Mutating a nanobody against a streptococcal GTP cyclohydrolase

The starting design is a nanobody that sits across a helix, a loop and a strand of GTP cyclohydrolase from Streptococcus, using its framework as well as its three CDR loops. Every structure and outcome here reflects how a prediction model sees the interface, and none was measured in a lab.

Target sequence: MAFQKTKGRYASFGIATSLPPELIDTFWEIIDHYLKGVFPLNSILTFKIIKNNNYLSYEYFDRKAGTRIVFDYKARFDPFYPETVYIVDNSGIETILLPHELN

Starting nanobody: EVQLVESGGGVVQPGGSLRLSCAASGSVSSYAGYAWYRQAPGKQRELVALIFYTGSRGSADSVKGRFTISRVNAKDTVYLQMNSLRPEDTALYYCYMTRRVARELDQYWGQGTLVTVSS

Computed backbone of the complex, before any changes:
Amino acid sequence: MAFQKTKGRYASFGIATSLPPELIDTFWEIIDHYLKGVFPLNSILTFKIIKNNNYLSYEYFDRKAGTRIVFDYKARFDPFYPETVYIVDNSGIETILLPHELN
Amino acid sequence: EVQLVESGGGVVQPGGSLRLSCAASGSVSSYAGYAWYRQAPGKQRELVALIFYTGSRGSADSVKGRFTISRVNAKDTVYLQMNSLRPEDTALYYCYMTRRVARELDQYWGQGTLVTVSS
């Protein structure tokens, strides 16, 4: 199962320059507290940042399990934030990426 | 060192409501996050609703608008208000608590409370 033995966590240049640190950290909080150890996690996790009126929500989606969870978060939505974010585990190196940075 | 006790499960007709309670005891922290998970017979466990220690909330798409998680920090108690119940909501509902202590992630589970929705 992926995300079991974390060796390091990183954000790509694209992520680090397009999202404030608080929003980046929230992806890790979701994984650690609510996904890891509870669900079998794939090596590539799919998230979206979606508009919720003037605020935003995180959406986690696992197509194989049919799991879709929406996390309402009190931070203002910015249409320049990336819509889709991938989080990849490569042998304990866990990285948050934009879609075009995958490969 | 932390115990979670659920209550409030029962049998209800479709369209009805239930309120689940989860009392946390032991060395509980204000930095704890909580969730409700459920598991129907022969099905995989699924997340129903969660609340971060910051108060931000999440829910599964299947229950959004119908179920609401809330927390009363002074009593270390978490609730799940379930409205417009459907037969597919029938499951064993587990309270869950999580927190980070130093560099370690603690996870605690309740024993579960059964909710049955049938006519």

Residues are numbered sequentially along each chain, not by an antibody scheme. The target's Tyr34 lies among the binder's Ala35, Leu50, Phe52, Tyr96 and Thr98. The binder's Arg57, Ser59 and Asp61 form backbone hydrogen bonds with the target strand running from Arg68 to Asp72, while CDR3 meets the target's Asp32, His33 and Lys36. Each step mutates the template, meaning the best design so far.

The first step is Ala35Tyr in CDR1, which is predicted to weaken binding greatly. Alanine rests against the target's Tyr34, and the variant has no reliable pose. A site that fits a methyl group probably lacks room for an aromatic ring.

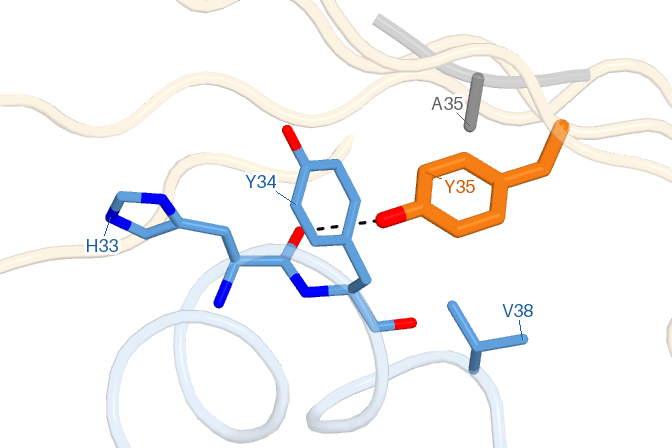
Ala35Tyr, with the old side chain in gray, the new one in orange and the target's His33, Tyr34 and Val38 in blue. Each close-up shows one of several predicted models, with close polar atoms joined by dashes; the text follows the consensus of the predictions, so the two can differ.

With Thr98Arg in CDR3, the modelled interface deteriorates sharply. Threonine hydrogen bonds to the target's His33 and touches both it and Tyr34. The arginine variant cannot be placed with confidence, perhaps because its long, charged side chain fits poorly against those rings.

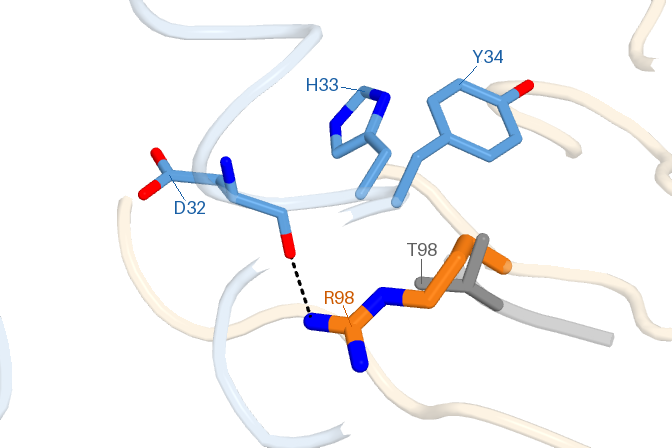
Thr98Arg beside the target's Asp32, His33 and Tyr34.

Gly58Ala in CDR2 comes out behind. Glycine only grazes the target's Val70, Phe71 and Asp72, yet adding a methyl group leaves the pose uncertain. Both its neighbours pair with the target strand, so the backbone may need glycine's small size or flexibility.

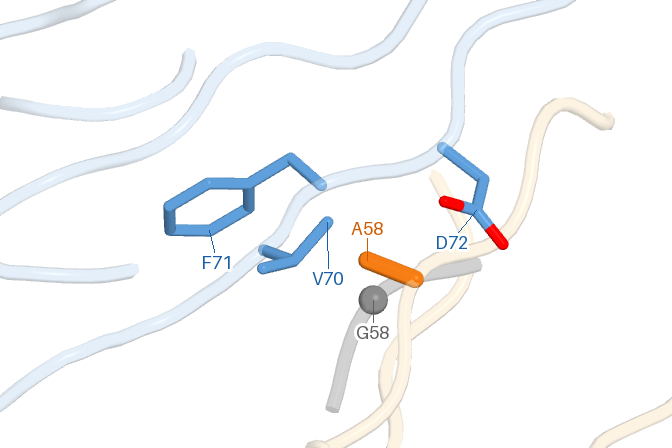
Gly58Ala opposite the target's Val70, Phe71 and Asp72.

Next door, Ser59Gln leaves predicted binding about the same. Both residues make the backbone hydrogen bond with the target's Val70, an interaction that uses no side-chain atoms. The template keeps serine.

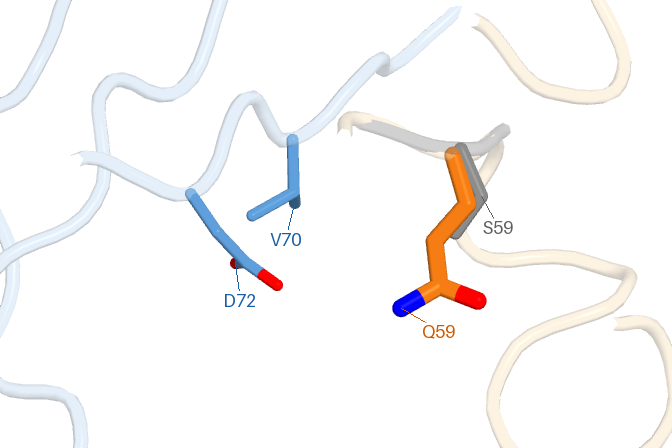
Ser59Gln near the target's Val70 and Asp72.

Leu50Asp in CDR2 falls far behind in the prediction. Leucine lies against the target's Tyr34 and Phe71, and no dependable pose emerges with aspartate. Burying a charge between two aromatic rings is likely to be costly.

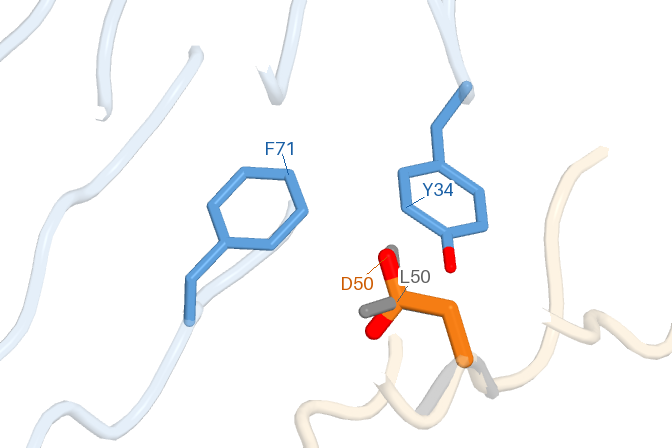
Leu50Asp, laid onto the template's pose, with the target's Tyr34 and Phe71.

Thr54Ser, also in CDR2, comes out level with the template and is not kept. Neither residue holds a steady contact with the target, which may explain the indifference. The binder's Ser56 picks up a contact with the target's Tyr73, to no evident benefit.

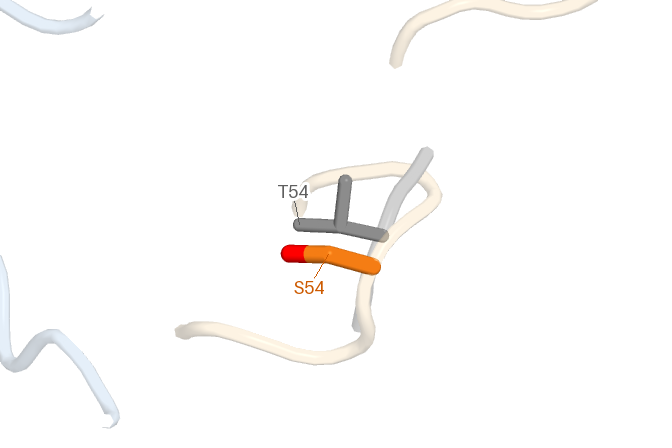
Thr54Ser, with no target residue close enough to draw.

Leu50Tyr is predicted to weaken binding severely. Leucine's packing with the target's Tyr34 and Phe71 gives way to an uncertain pose. Tyrosine can suit aromatic partners, but here it may be too large and rigid.

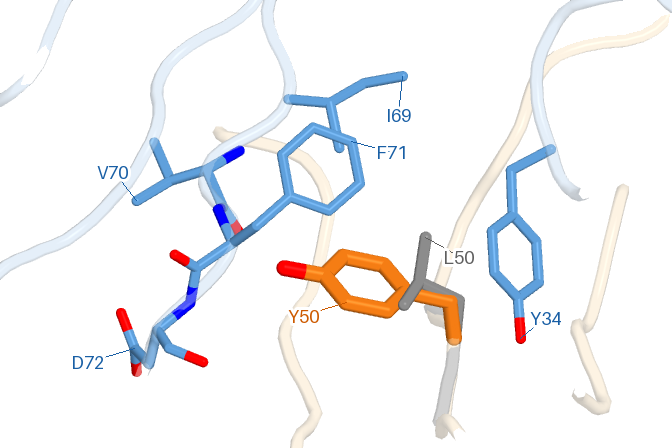
Leu50Tyr, overlaid on the template's pose, with the target's Tyr34 and Ile69 through Asp72.

The next step, Thr98Gly, comes out far behind. Glycine has no side chain to bond with the target's His33 or lean on its Tyr34, and the complex cannot be modelled confidently. Together with the arginine result, this suggests a site suited to something threonine's size.

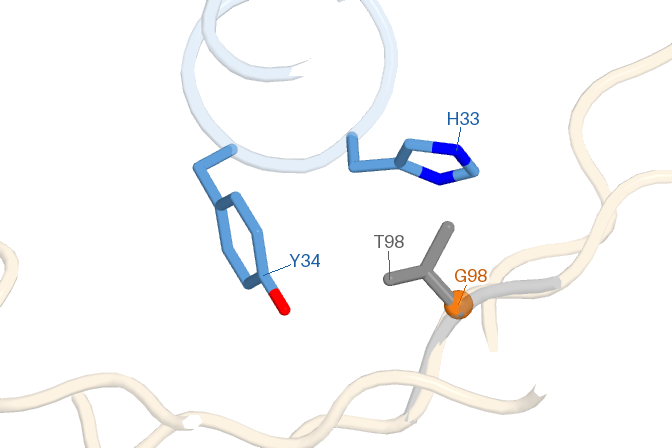
Thr98Gly, laid onto the template's pose, with the target's His33 and Tyr34.

Gln107Lys in CDR3 is predicted to strengthen binding. Glutamine hydrogen bonds to the backbone of the target's Lys36, and lysine keeps that bond while also reaching the backbone of Asp32. Carbonyl oxygens exposed at the end of a helix are good partners for a positive charge, a plausible source of the gain. This variant becomes the template.

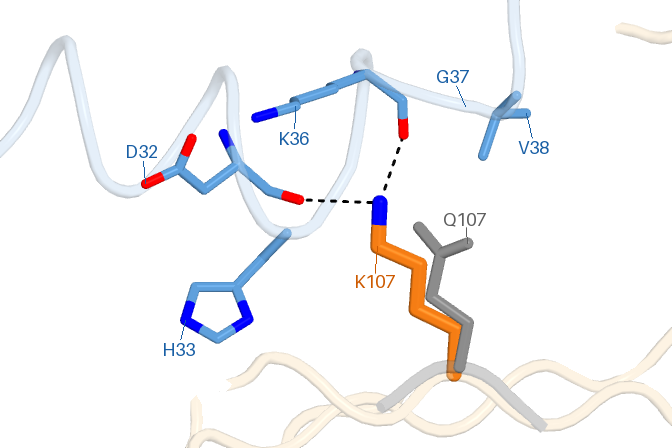
Gln107Lys with the target's Asp32, His33 and Lys36 through Val38.

With Ser56Trp in CDR2, the modelled interface deteriorates. Serine hardly reaches the target, whereas tryptophan spreads over its Thr26, Ile30, Phe71, Asp72 and Tyr73. The binder's Lys64 also gains a salt bridge to that Asp72. These added contacts do not explain the loss.

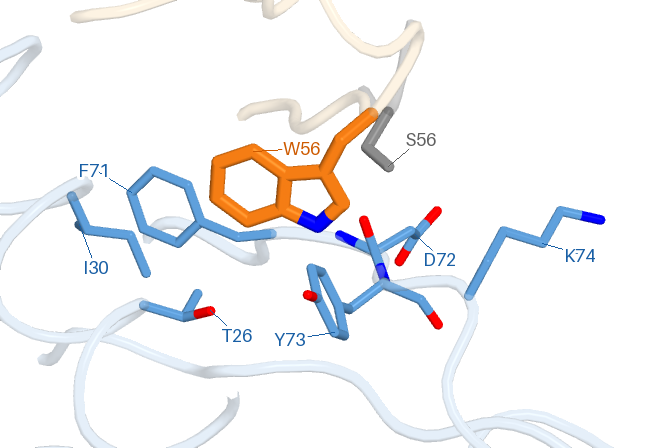
Ser56Trp with the target's Thr26, Ile30 and Phe71 through Lys74.

Ser56Leu/Leu105Pro comes out ahead in the prediction. Leu56 settles onto the target's Ile30, Phe71 and Tyr73, a hydrophobic patch that suits its chemistry, while Pro105 in CDR3 retains the old leucine's contacts with the target's Asp32 and His33. The binder's Glu104 gains a salt bridge to the target's Lys36, though its Phe52 loses contact with Phe71 and its Asp61 loses the backbone bond to Arg68. Neither mutation can be credited alone, and both enter the template.

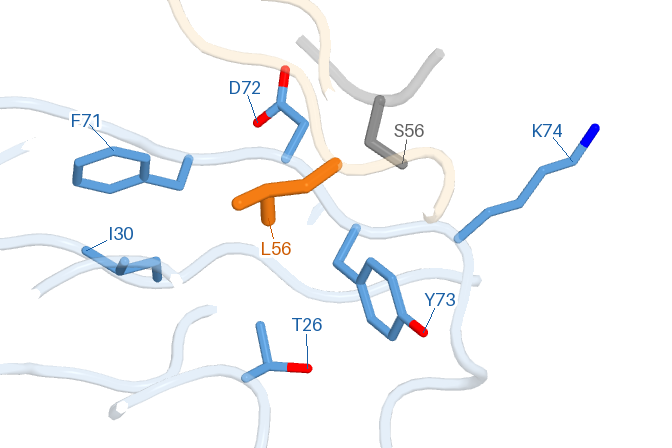
Ser56Leu among the target's Thr26, Ile30, Phe71 and Tyr73.

Gly33Arg/Leu56Ile is predicted to weaken binding drastically. Gly33 in CDR1 just brushes the target's Tyr34, Leu56 covers the hydrophobic patch, and the double mutant has no trustworthy pose. Arginine might crowd the interface, or isoleucine's branching might spoil the fit, but their effects cannot be separated.

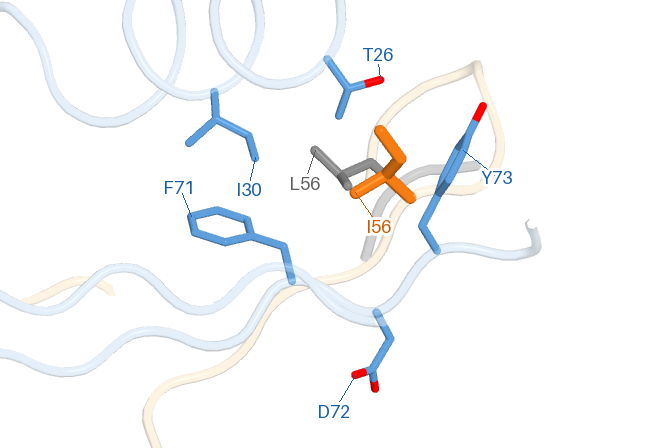
Leu56Ile near the target's Thr26, Ile30, Phe71 and Tyr73.

Leu50Tyr, now made on the current template, comes out behind. Tyrosine keeps leucine's contacts with the target's Tyr34 and Phe71 and adds a hydrogen bond to the Asp72 backbone. The binder's Leu47 and Lys64 also reach that strand. However, its Thr98 leaves the target's Tyr34 and its Arg100 loses a salt bridge to the target's Asp32, so fitting the ring may shift the nanobody.

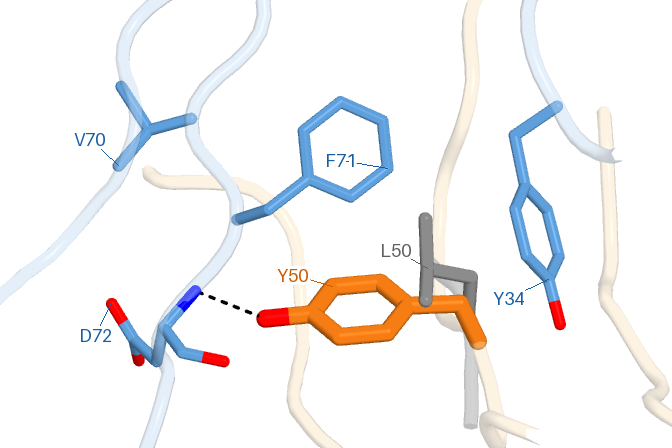
Leu50Tyr with the target's Tyr34, Val70, Phe71 and Asp72.

Ser59Arg makes no real difference to the prediction. Arginine preserves the backbone bond with the target's Val70, lies against that residue and forms a salt bridge with Asp72. Exposed salt bridges often contribute little because water competes for them, which may apply here. Serine stays.

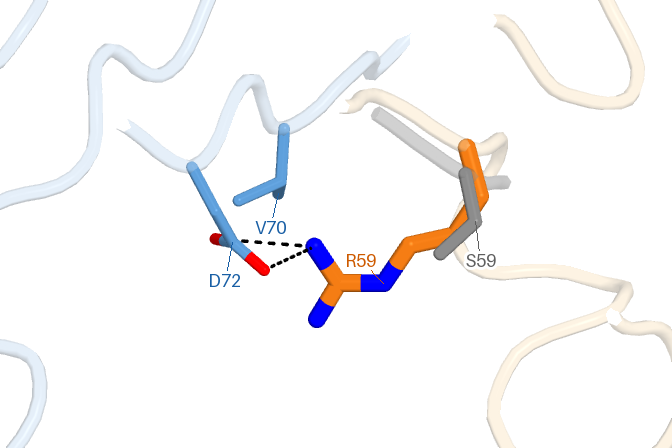
Ser59Arg beside the target's Val70 and Asp72.

With Tyr34Arg/Leu56Arg, the modelled interface deteriorates greatly. The binder's own Tyr34, in CDR1, hydrogen bonds through its backbone to the target's Tyr34, which Arg34 scarcely touches. Arg56 leaves the target's Ile30 and Phe71, contacting Tyr73 and Lys74. The binder's Phe52 also swaps the target's His33 for Ile30, and its Asp61 loses a salt bridge to Arg68. A charge seems ill suited to the hydrophobic patch, though either mutation could be responsible.

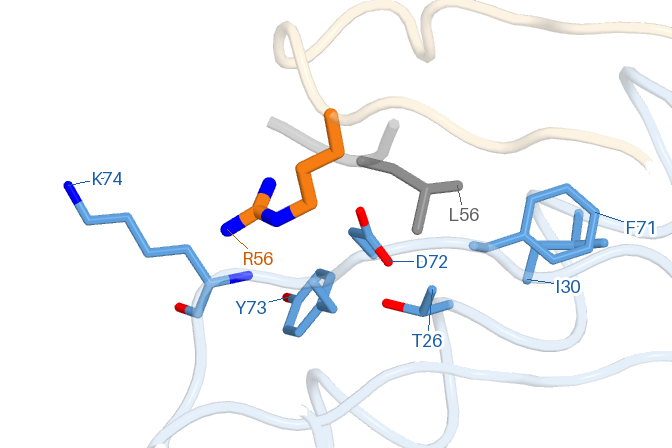
Leu56Arg with the target's Ile30, Phe71, Tyr73 and Lys74.

Gly33Ser/Thr54Glu lands far behind the template. Both positions remain at the fringe, with Ser33 grazing the target's Tyr34 and Glu54 its Tyr73 and Lys74. The backbone of the binder's Ile51 loses its hydrogen bond to the target's Tyr34, suggesting a loop shift that cannot be assigned to one mutation.

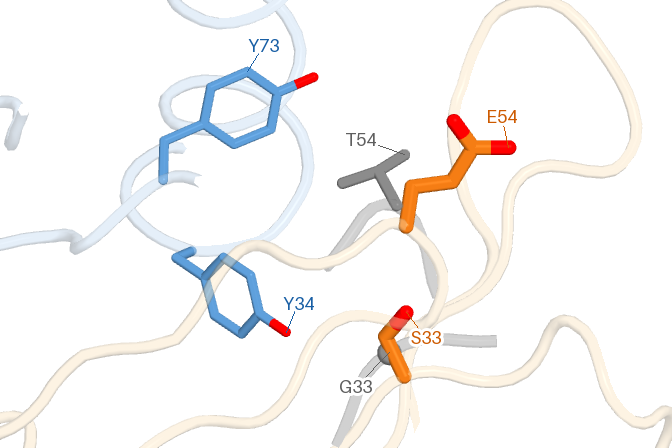
Gly33Ser/Thr54Glu with the target's Tyr34 and Tyr73.

With Tyr34Leu in CDR1, the modelled interface improves. The backbone bond to the target's Tyr34 is unchanged, and the binder's Leu56 now also reaches the target's Thr26. Meanwhile the binder's Thr98 and Arg100 lose their respective contacts with the target's Tyr34 and Asp32. Leu34 adds no contact of its own, so the benefit may be indirect, through the way the loops sit. It joins the template.

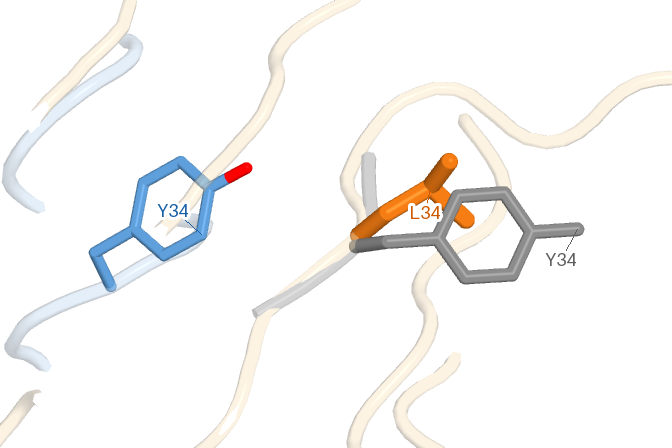
The binder's Tyr34Leu next to the target's Tyr34.

Arg57Met in CDR2 leaves predicted binding essentially unchanged and is not carried forward. Either residue pairs with the target's Asp72 backbone to backbone, so the positive charge appears dispensable.

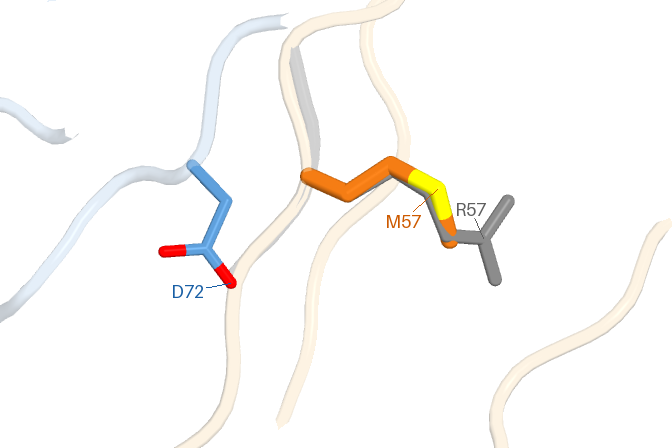
Arg57Met opposite the target's Asp72.

Thr54Trp is predicted to weaken binding substantially. Threonine only skims the target's Tyr73, while tryptophan hydrogen bonds to it and presses against both it and Asp25. The binder's Leu56 loses contact with the target's Thr26, so the bulky ring may displace CDR2.

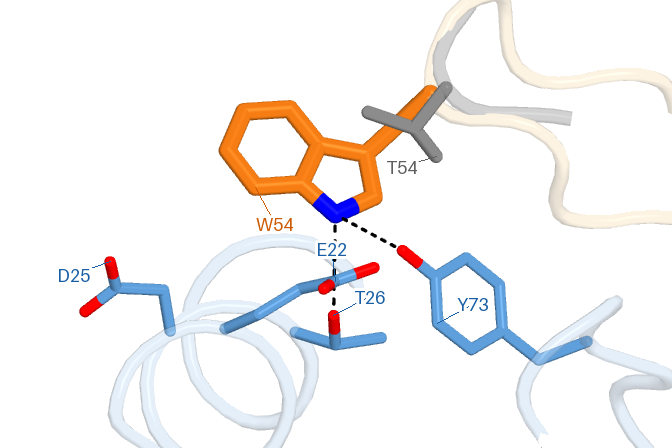
Thr54Trp with the target's Glu22, Asp25, Thr26 and Tyr73.

The best design overall is Tyr34Leu/Ser56Leu/Leu105Pro/Gln107Lys. It comes out far ahead of the starting nanobody, with a confidently predicted interface.

Final sequence: EVQLVESGGGVVQPGGSLRLSCAASGSVSSYAGLAWYRQAPGKQRELVALIFYTGLRGSADSVKGRFTISRVNAKDTVYLQMNSLRPEDTALYYCYMTRRVAREPDKYWGQGTLVTVSS

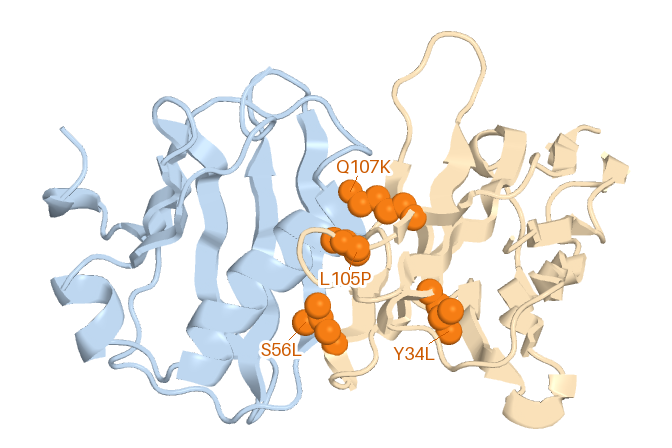
The whole final complex, with the target in pale blue, the binder in pale orange and side chains that differ from the start as orange spheres.

The predictions favor a binder that fits closely around the target's Tyr34 and His33. That means a small residue at binder position 35, leucine at 50 and threonine at 98, supported by the rings of Phe52 and Tyr96, with leucine preferred to tyrosine at 34. The framework's Tyr37 and Trp109 cover the target's Val38. Along the target strand, backbone pairing seems to matter most: binder positions 57 and 59 tolerate the substitutions tried, while 58 prefers glycine to alanine.

Around that core, the predictions favor lysine at binder position 107, facing the backbone at the helix end. They also favor Leu56 on the target's Ile30, Phe71 and Tyr73, at least in combination with Pro105. The changes to avoid are bulk at 35 or 54, tryptophan at 56, aspartate or tyrosine at 50, and a much longer or absent side chain at 98. Extra contacts alone are a poor guide, since several larger residues touch more of this target without improving predicted binding.